# Side-chain preferences of a minibinder against ribosomal protein bS20

A lone phenylalanine, set among aliphatic, polar and charged side chains, distinguished the helical site examined here. It belonged to the target, small ribosomal subunit protein bS20 from Thermomicrobium roseum, which was paired with a 90-residue minibinder. Every structure and every effect on binding came from computation, and none was measured.

Target sequence: MPNTKSAARALRRSERRRLRNRMWRSMARTFIKKARKLMEAGDLEAAARVIGDAISTLDRAAAKGAIHKNNAARRKSRLMKRFNALVKARLQQGQEQST

Starting binder sequence: MSDEEIRAALRRAFRRIGPERRREIRRALRSGDVEEQRRAIDVLRDEAREIAREEGRAPAILIMAVLNYMTKGEREIAIRWLLSVLDELQ

Predicted structure:
Amino acid sequence: MPNTKSAARALRRSERRRLRNRMWRSMARTFIKKARKLMEAGDLEAAARVIGDAISTLDRAAAKGAIHKNNAARRKSRLMKRFNALVKARLQQGQEQST
Amino acid sequence: MSDEEIRAALRRAFRRIGPERRREIRRALRSGDVEEQRRAIDVLRDEAREIAREEGRAPAILIMAVLNYMTKGEREIAIRWLLSVLDELQ
Repeated sequence: MPNTKSAARALRRSERRRLRNRMWRSMARTFIKKARKLMEAGDLEAAARVIGDAISTLDRAAAKGAIHKNNAARRKSRLMKRFNALVKARLQQGQEQST
Repeated sequence: MSDEEIRAALRRAFRRIGPERRREIRRALRSGDVEEQRRAIDVLRDEAREIAREEGRAPAILIMAVLNYMTKGEREIAIRWLLSVLDELQ
């Protein structure tokens, strides 16, 4: 059998990597959830700030291999689509008030 | 909390452009010419990128969300908003 100390070190590295990846995924989920709550509350400036944090976290998680880059792209796309729809609604409301 | 957040972000972009370019953009937006309107929007996109680098992503995200509708058949709403903000700066 190969060196059992080498196998033990490999297992510890794998476990640390899994924990780190779980932390990246959890952070991304938290920012996305916070952005959705701020959008529901109508606070577009605060939502834009948290969306920026969510995008950065998703990009880093993909770079680290914690999530697939297609997963990161899909999540960013859905988040921006929702935000853009809220901006559109706000533009329509401002237009109707003016005329 | 009406539309002030969006207007503030757009004012920030327009103030960076300067009064002569703002007049050119106003003429382009009123022209009804899709190519002139596209060129004006590209100027605003460039300013949003500079804002993201210098001030932070949040105002740039707001500006880009408005500009997103210049190419989606809902161009009229975005144009009216842009013109409204430009009128405030006269």

Each variant was made from, and compared with, the best design so far.

## The central helix and its flanks

The first swap was Arg57 to His, in binder helix 4, where the arginine lay against target Gly52 and hydrogen-bonded to its backbone. When introduced into this binder, the swap was predicted to impair binding. No reliable pose emerged, but histidine may have been too short to reach the same part of the target.

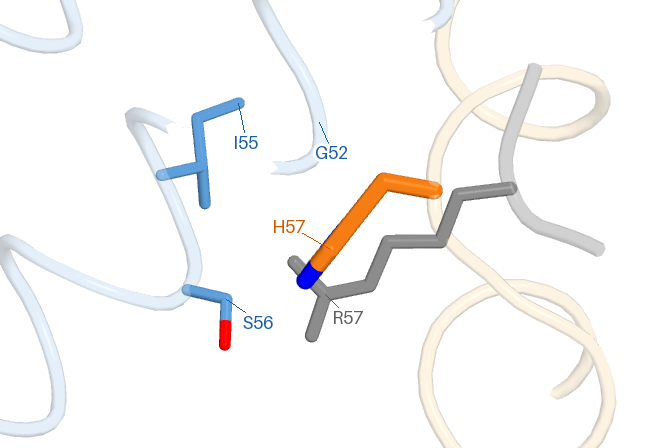
Arg57 to His near target Gly52, Ile55 and Ser56, with the old side chain gray, the new one orange and target residues blue. These views use one predicted model apiece and draw its polar contacts as dashes; the text counts only contacts that most of the models share.

In binder helix 1, Ile6 to Val shortened a side chain that touched target Leu44, Arg90 and Leu91. The binder bearing valine was predicted to engage the target less tightly than the starting design. Its contacts could not be assigned with confidence, although losing a methylene group plausibly loosened the hydrophobic fit.

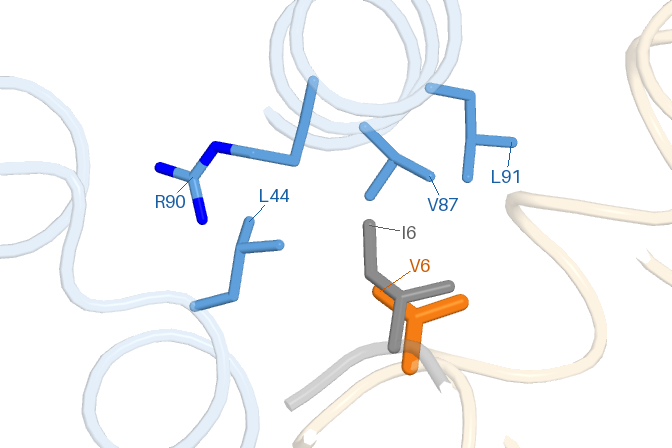
Ile6 to Val beside target Leu44, Val87, Arg90 and Leu91.

Arg80 to Tyr, in binder helix 5, replaced a residue resting on target Gln95. Compared with the starting design, this variant was expected to bind more weakly. Its placement was uncertain; a rigid ring perhaps suited this polar edge less well than flexible arginine.

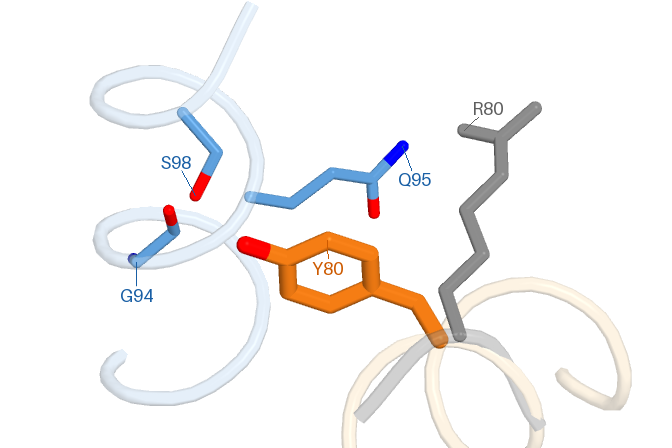
Arg80 to Tyr, laid onto the earlier design's pose, with target Gly94, Gln95 and Ser98.

Arg57 to Ile and Ile61 to Tyr came together in helix 4, altering the contact with target Gly52 and the packing against target Ala48, Ile51 and Phe83, respectively. In the prediction, the pair rendered the binder less potent at binding. No dependable pose was obtained. Either a lost hydrogen bond or crowding by tyrosine could have been responsible.

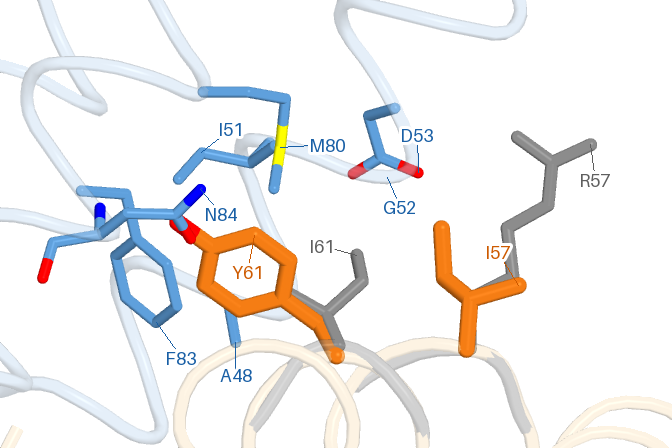
Arg57 to Ile and Ile61 to Tyr, laid onto the earlier design's pose, near target Ala48, Ile51, Gly52 and Phe83.

Ala8 to Arg changed a helix 1 residue that had no lasting contact with the target. With this swap, the modeled binder held the target more firmly. Arg8 formed a salt bridge with target Glu45, and binder Glu5 gained one with target Arg90, although binder Arg57 lost its hydrogen bond to target Gly52. Better charge pairing probably explained the gain, and Arg8 was carried forward.

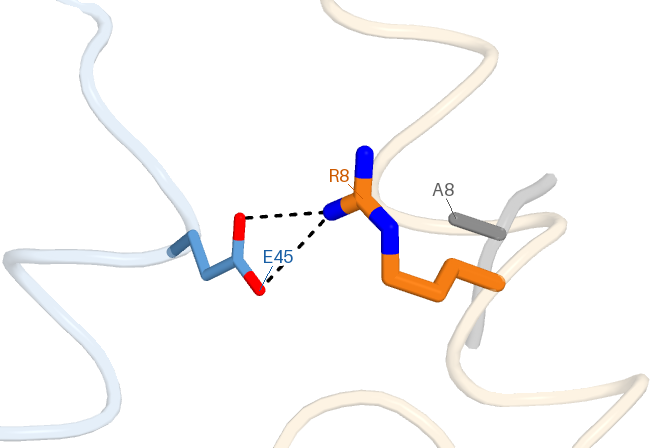
Ala8 to Arg beside target Glu45.

Ile61 to Met was combined with Val66 to Tyr in helix 4. The isoleucine had nestled among target Ala48, Ile51, Met80 and Phe83, while the valine met target Leu91. When these swaps were modeled, the complex was strongly destabilized. Its geometry remained unresolved, and either replacement might have been too long for the space available.

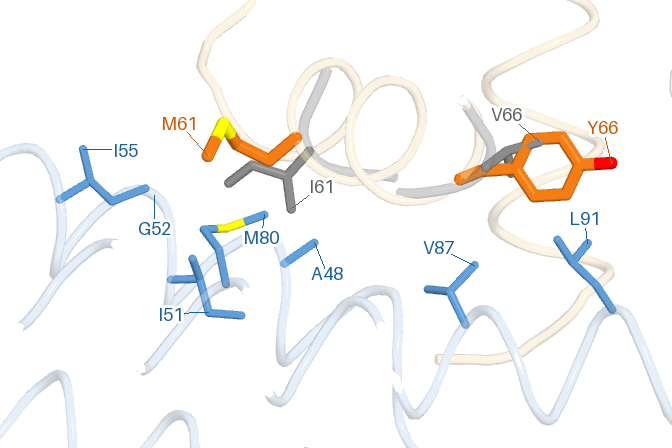
Ile61 to Met and Val66 to Tyr, laid onto the earlier design's pose, near target Ala48, Ile51, Met80 and Leu91.

Another variant paired Glu5 to Lys with Ala58 to Met. Binder Glu5 touched target Leu44 and Glu45 and formed a salt bridge with target Arg90, despite acidic neighbors; binder Ala58 lay against target Ala48 and Arg49. Once introduced, the swaps were predicted to impair binding severely. With no trustworthy pose, charge reversal near Arg90 and added bulk at position 58 both remained possible causes.

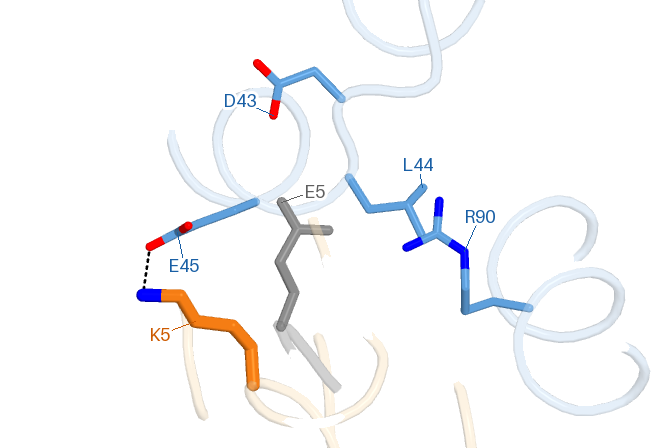
Glu5 to Lys with target Asp43, Leu44, Glu45 and Arg90.

## The surface around target Lys88 and Leu91

Trp81 to Phe altered a helix 5 residue that covered target Leu91 and hydrogen-bonded to its backbone. The binder bearing phenylalanine was predicted to engage the target far more tightly than the best design so far. Phe81 kept the packing without the hydrogen bond, while binder Ile6 reached target Val87 and binder Ile77 regained target Gln92. The smaller ring may have let the helices settle together, and it was retained.

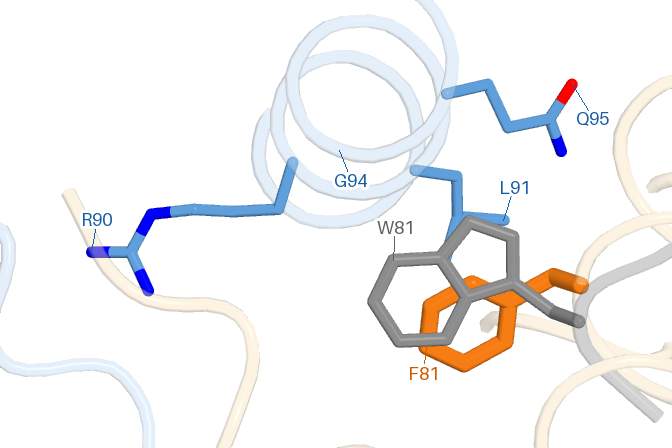
Trp81 to Phe with target Arg90, Leu91, Gly94 and Gln95.

Arg80 to Tyr was then tested in this background, where the arginine still leaned on target Gln95. The variant was expected to bind much more weakly than the best design so far. Again no convincing pose was found, but the repeated loss suggested that tyrosine was unsuitable with either aromatic neighbor at position 81.

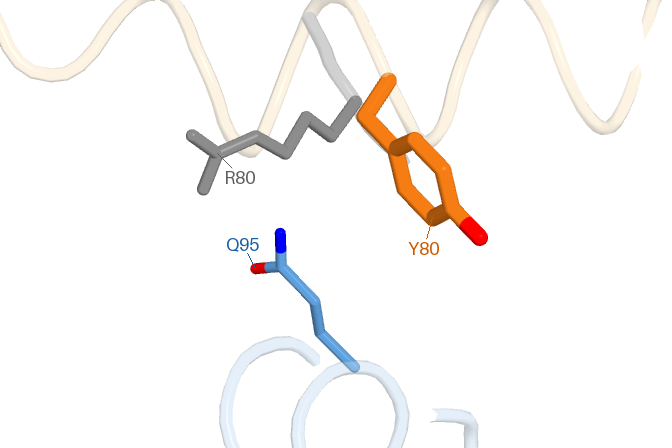
Arg80 to Tyr beside target Gln95.

Ala65 to Gly, in helix 4, accompanied Met70 to Lys in the following loop. The alanine had touched target Phe83, Asn84 and Val87, whereas the methionine had no persistent target partner. Together the swaps rendered the binder more potent in predicted binding, and both were kept. The backbones of binder Gly65, Val66 and Asn68 now hydrogen-bonded to target Lys88, while Lys70 made no stable contact. Binder Arg8 lost its salt bridge, and Ile6 its packing against target Val87 and Arg90. Removing the methyl group may have opened the backbone to Lys88, although neither swap was tested alone.

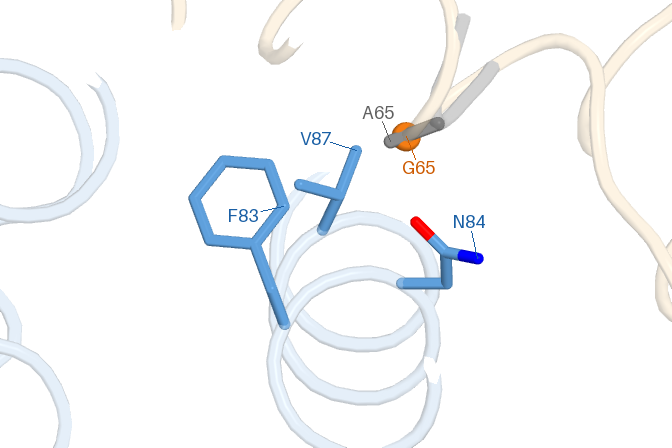
Ala65 to Gly with target Phe83, Asn84 and Val87.

Val66 to Ile and Arg80 to Gln followed, at binder positions that contacted target Lys88 and Leu91, and target Gln95, respectively. With this pair, the modeled binder held the target much less firmly. Ile66 touched target Val87 and Leu91 but lacked the bond to Lys88, and Gln80 found no regular partner. Hydrogen bonds from the binder backbone to target Arg90 and Gln95 also disappeared. These polar losses probably outweighed the added packing, whichever swap caused them.

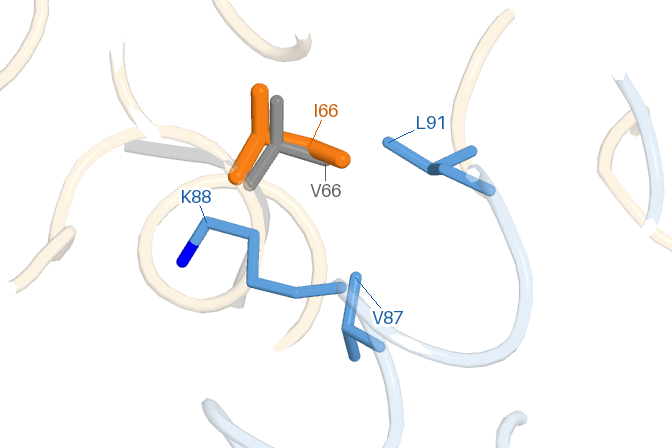
Val66 to Ile with target Val87, Lys88 and Leu91.

## The hydrophobic center and the interface rim

Ile61 to Arg placed a charge on the binder residue that sat among target Ala48, Ile51, Met80 and Phe83. When it was modeled, the complex was greatly destabilized. The binder shifted, leaving Arg61 only grazing target Leu19 and parting binder Arg57 from target Gly52, Ile55 and Ser56. The nonpolar patch apparently could not accommodate a long, charged side chain.

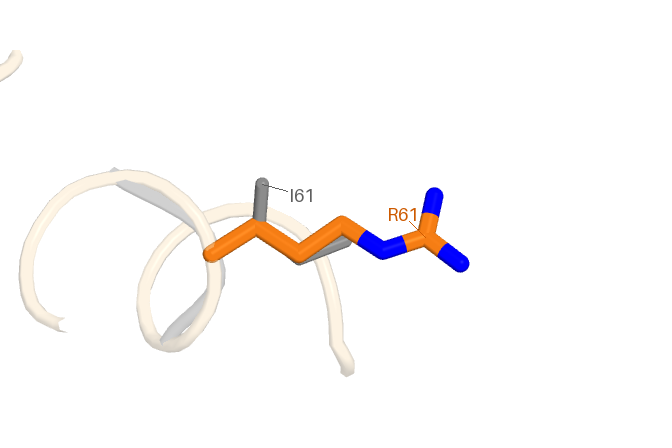
Ile61 to Arg, with the old binder laid onto the new pose and no target residue close enough to be drawn.

At the binder's amino terminus, Met1 to Ile replaced a residue with no sustained target contact. When introduced, it had essentially no effect on predicted binding and was not kept. Ile1 did reach target Arg90, but a contact from a presumably mobile chain end seemed to add little.

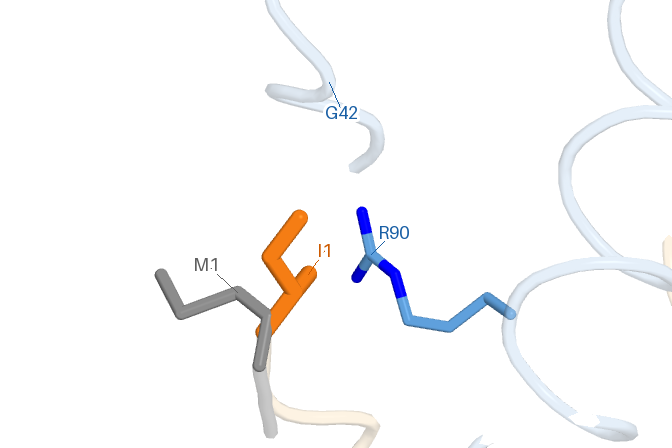
Met1 to Ile near target Gly42 and Arg90.

Gly65 to Ala and Glu74 to Leu both changed binder partners of target Lys88, which the glycine bound through its backbone and the glutamate touched from helix 5. The binder bearing both was predicted to engage the target far less tightly than the best design so far. Both Lys88 contacts survived and Ala65 regained target Phe83, Asn84 and Val87, but binder Arg57 left target Ile55 and Ser56. Altered seating or the missing negative charge might have been responsible.

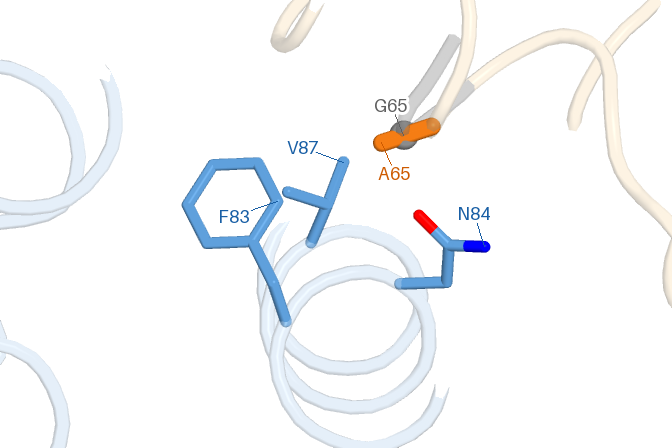
Gly65 to Ala with target Phe83, Asn84 and Val87.

Leu62 to Asp changed a helix 4 residue lying against target Ala48. Compared with the best design so far, the variant was expected to bind far more weakly. It adopted a different pose, in which Asp62 formed a salt bridge with target Arg22. The cost of burying a carboxylate likely disfavored the original arrangement.

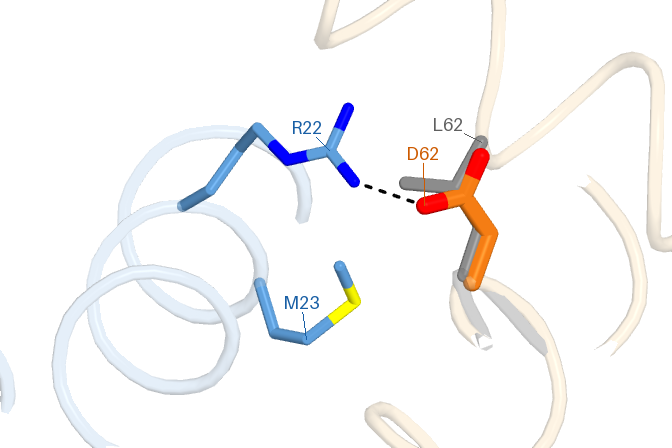
Leu62 to Asp near target Arg22 and Met23, with the old binder laid onto the new pose.

Glu74 to Leu was next made alone, removing the binder's acidic group beside target Lys88. In the calculation, it rendered the binder much less potent at binding. Leu74 still touched the lysine, but the backbone of binder Val66 lost its hydrogen bond to it. The glutamate's charge may have helped position Lys88. Because this swap sufficed for a large loss, the earlier paired result could not be blamed on Ala65.

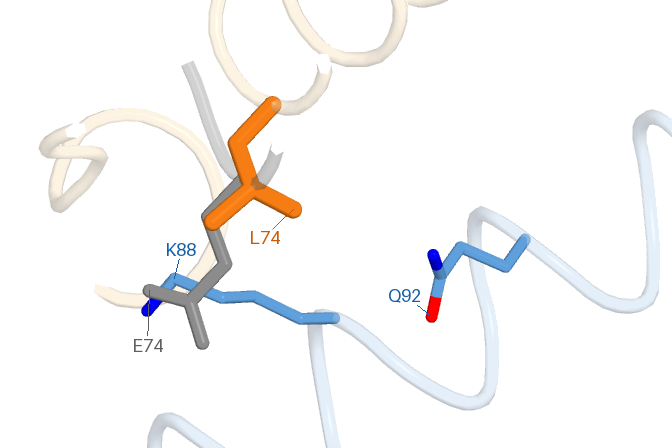
Glu74 to Leu with target Lys88 and Gln92.

Further along helix 5, Ile77 to Leu reshaped a residue that touched target Leu91 and Gln92 and bonded through its backbone to target Gln95. With leucine, the modeled binder held the target about as firmly, and isoleucine stayed. Leu77 lay against target Lys88, Leu91, Gln92 and Gln95, so broader packing perhaps offset the missing hydrogen bond.

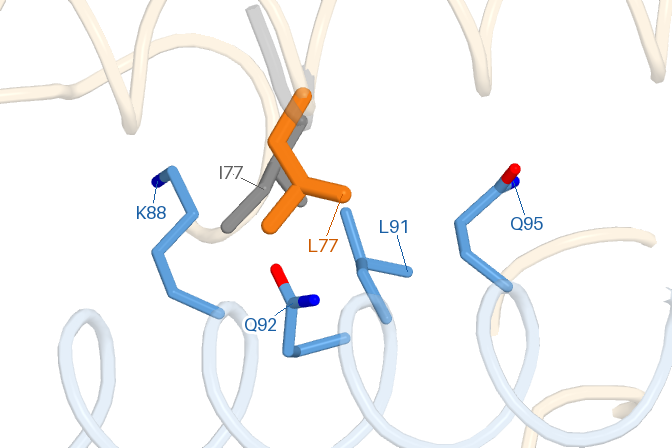
Ile77 to Leu with target Lys88, Leu91, Gln92 and Gln95.

Ile61 to Glu introduced an acid where the binder met target Ala48, Ile51, Met80 and Phe83. When this swap was modeled, the complex was sharply destabilized. In a shifted pose, Glu61 retained only Met80 and Phe83, and binder Arg57 lost its packing against target Gly52 and Ser56 and its salt bridge with target Asp59. Together with the Arg61 variant, this suggested that the patch disfavored charge of either sign.

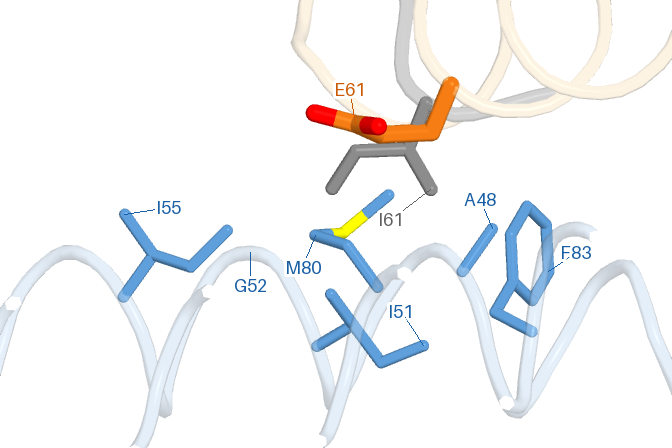
Ile61 to Glu among target Ala48, Ile51, Met80 and Phe83.

In the binder loop after helix 4, Tyr69 to Ala removed a ring that by then only brushed target Lys88. When introduced, the swap left predicted binding about the same, and it was not adopted. Ala69 made similarly faint contact with Lys88, suggesting that the ring contributed little in this pose.

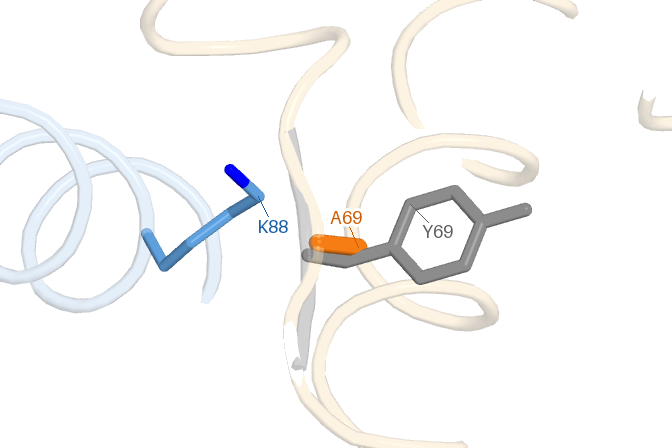
Tyr69 to Ala beside target Lys88.

## The interface as a whole

The best design overall carried Ala8 to Arg, Ala65 to Gly, Met70 to Lys and Trp81 to Phe, and was predicted to bind far more tightly than the starting binder.

Final binder sequence: MSDEEIRRALRRAFRRIGPERRREIRRALRSGDVEEQRRAIDVLRDEAREIAREEGRAPAILIMGVLNYKTKGEREIAIRFLLSVLDELQ

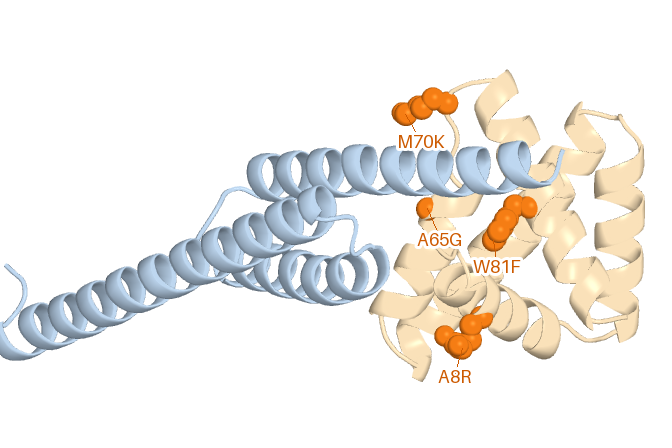
The whole final complex, with the target pale blue, the binder pale orange and side chains differing from the start as orange spheres.

The predictions favored an aliphatic center, with binder Ile61 against target Ala48, Ile51, Met80 and Phe83, and binder Leu62 alongside. Over target Leu91, they preferred phenylalanine to tryptophan at binder position 81 and accepted isoleucine or leucine at 77. Around target Lys88, they favored an acidic binder Glu74 and the backbone hydrogen bonds that arrived jointly with Gly65 and Lys70. Arginine suited binder positions 57, near target Asp59, and 80, beside target Gln95. Binder Ile6 and Arg8 were preferred when tested, although their contacts did not persist, while the swaps at positions 1 and 69 mattered little.

The predictions argued against charge at binder position 61, aspartate at 62, leucine at 74, tyrosine at 80 and shorter side chains at 6 and 57. Added bulk at 58 or 66 and charge reversal at 5 also appeared unfavorable, but only on the evidence of paired swaps.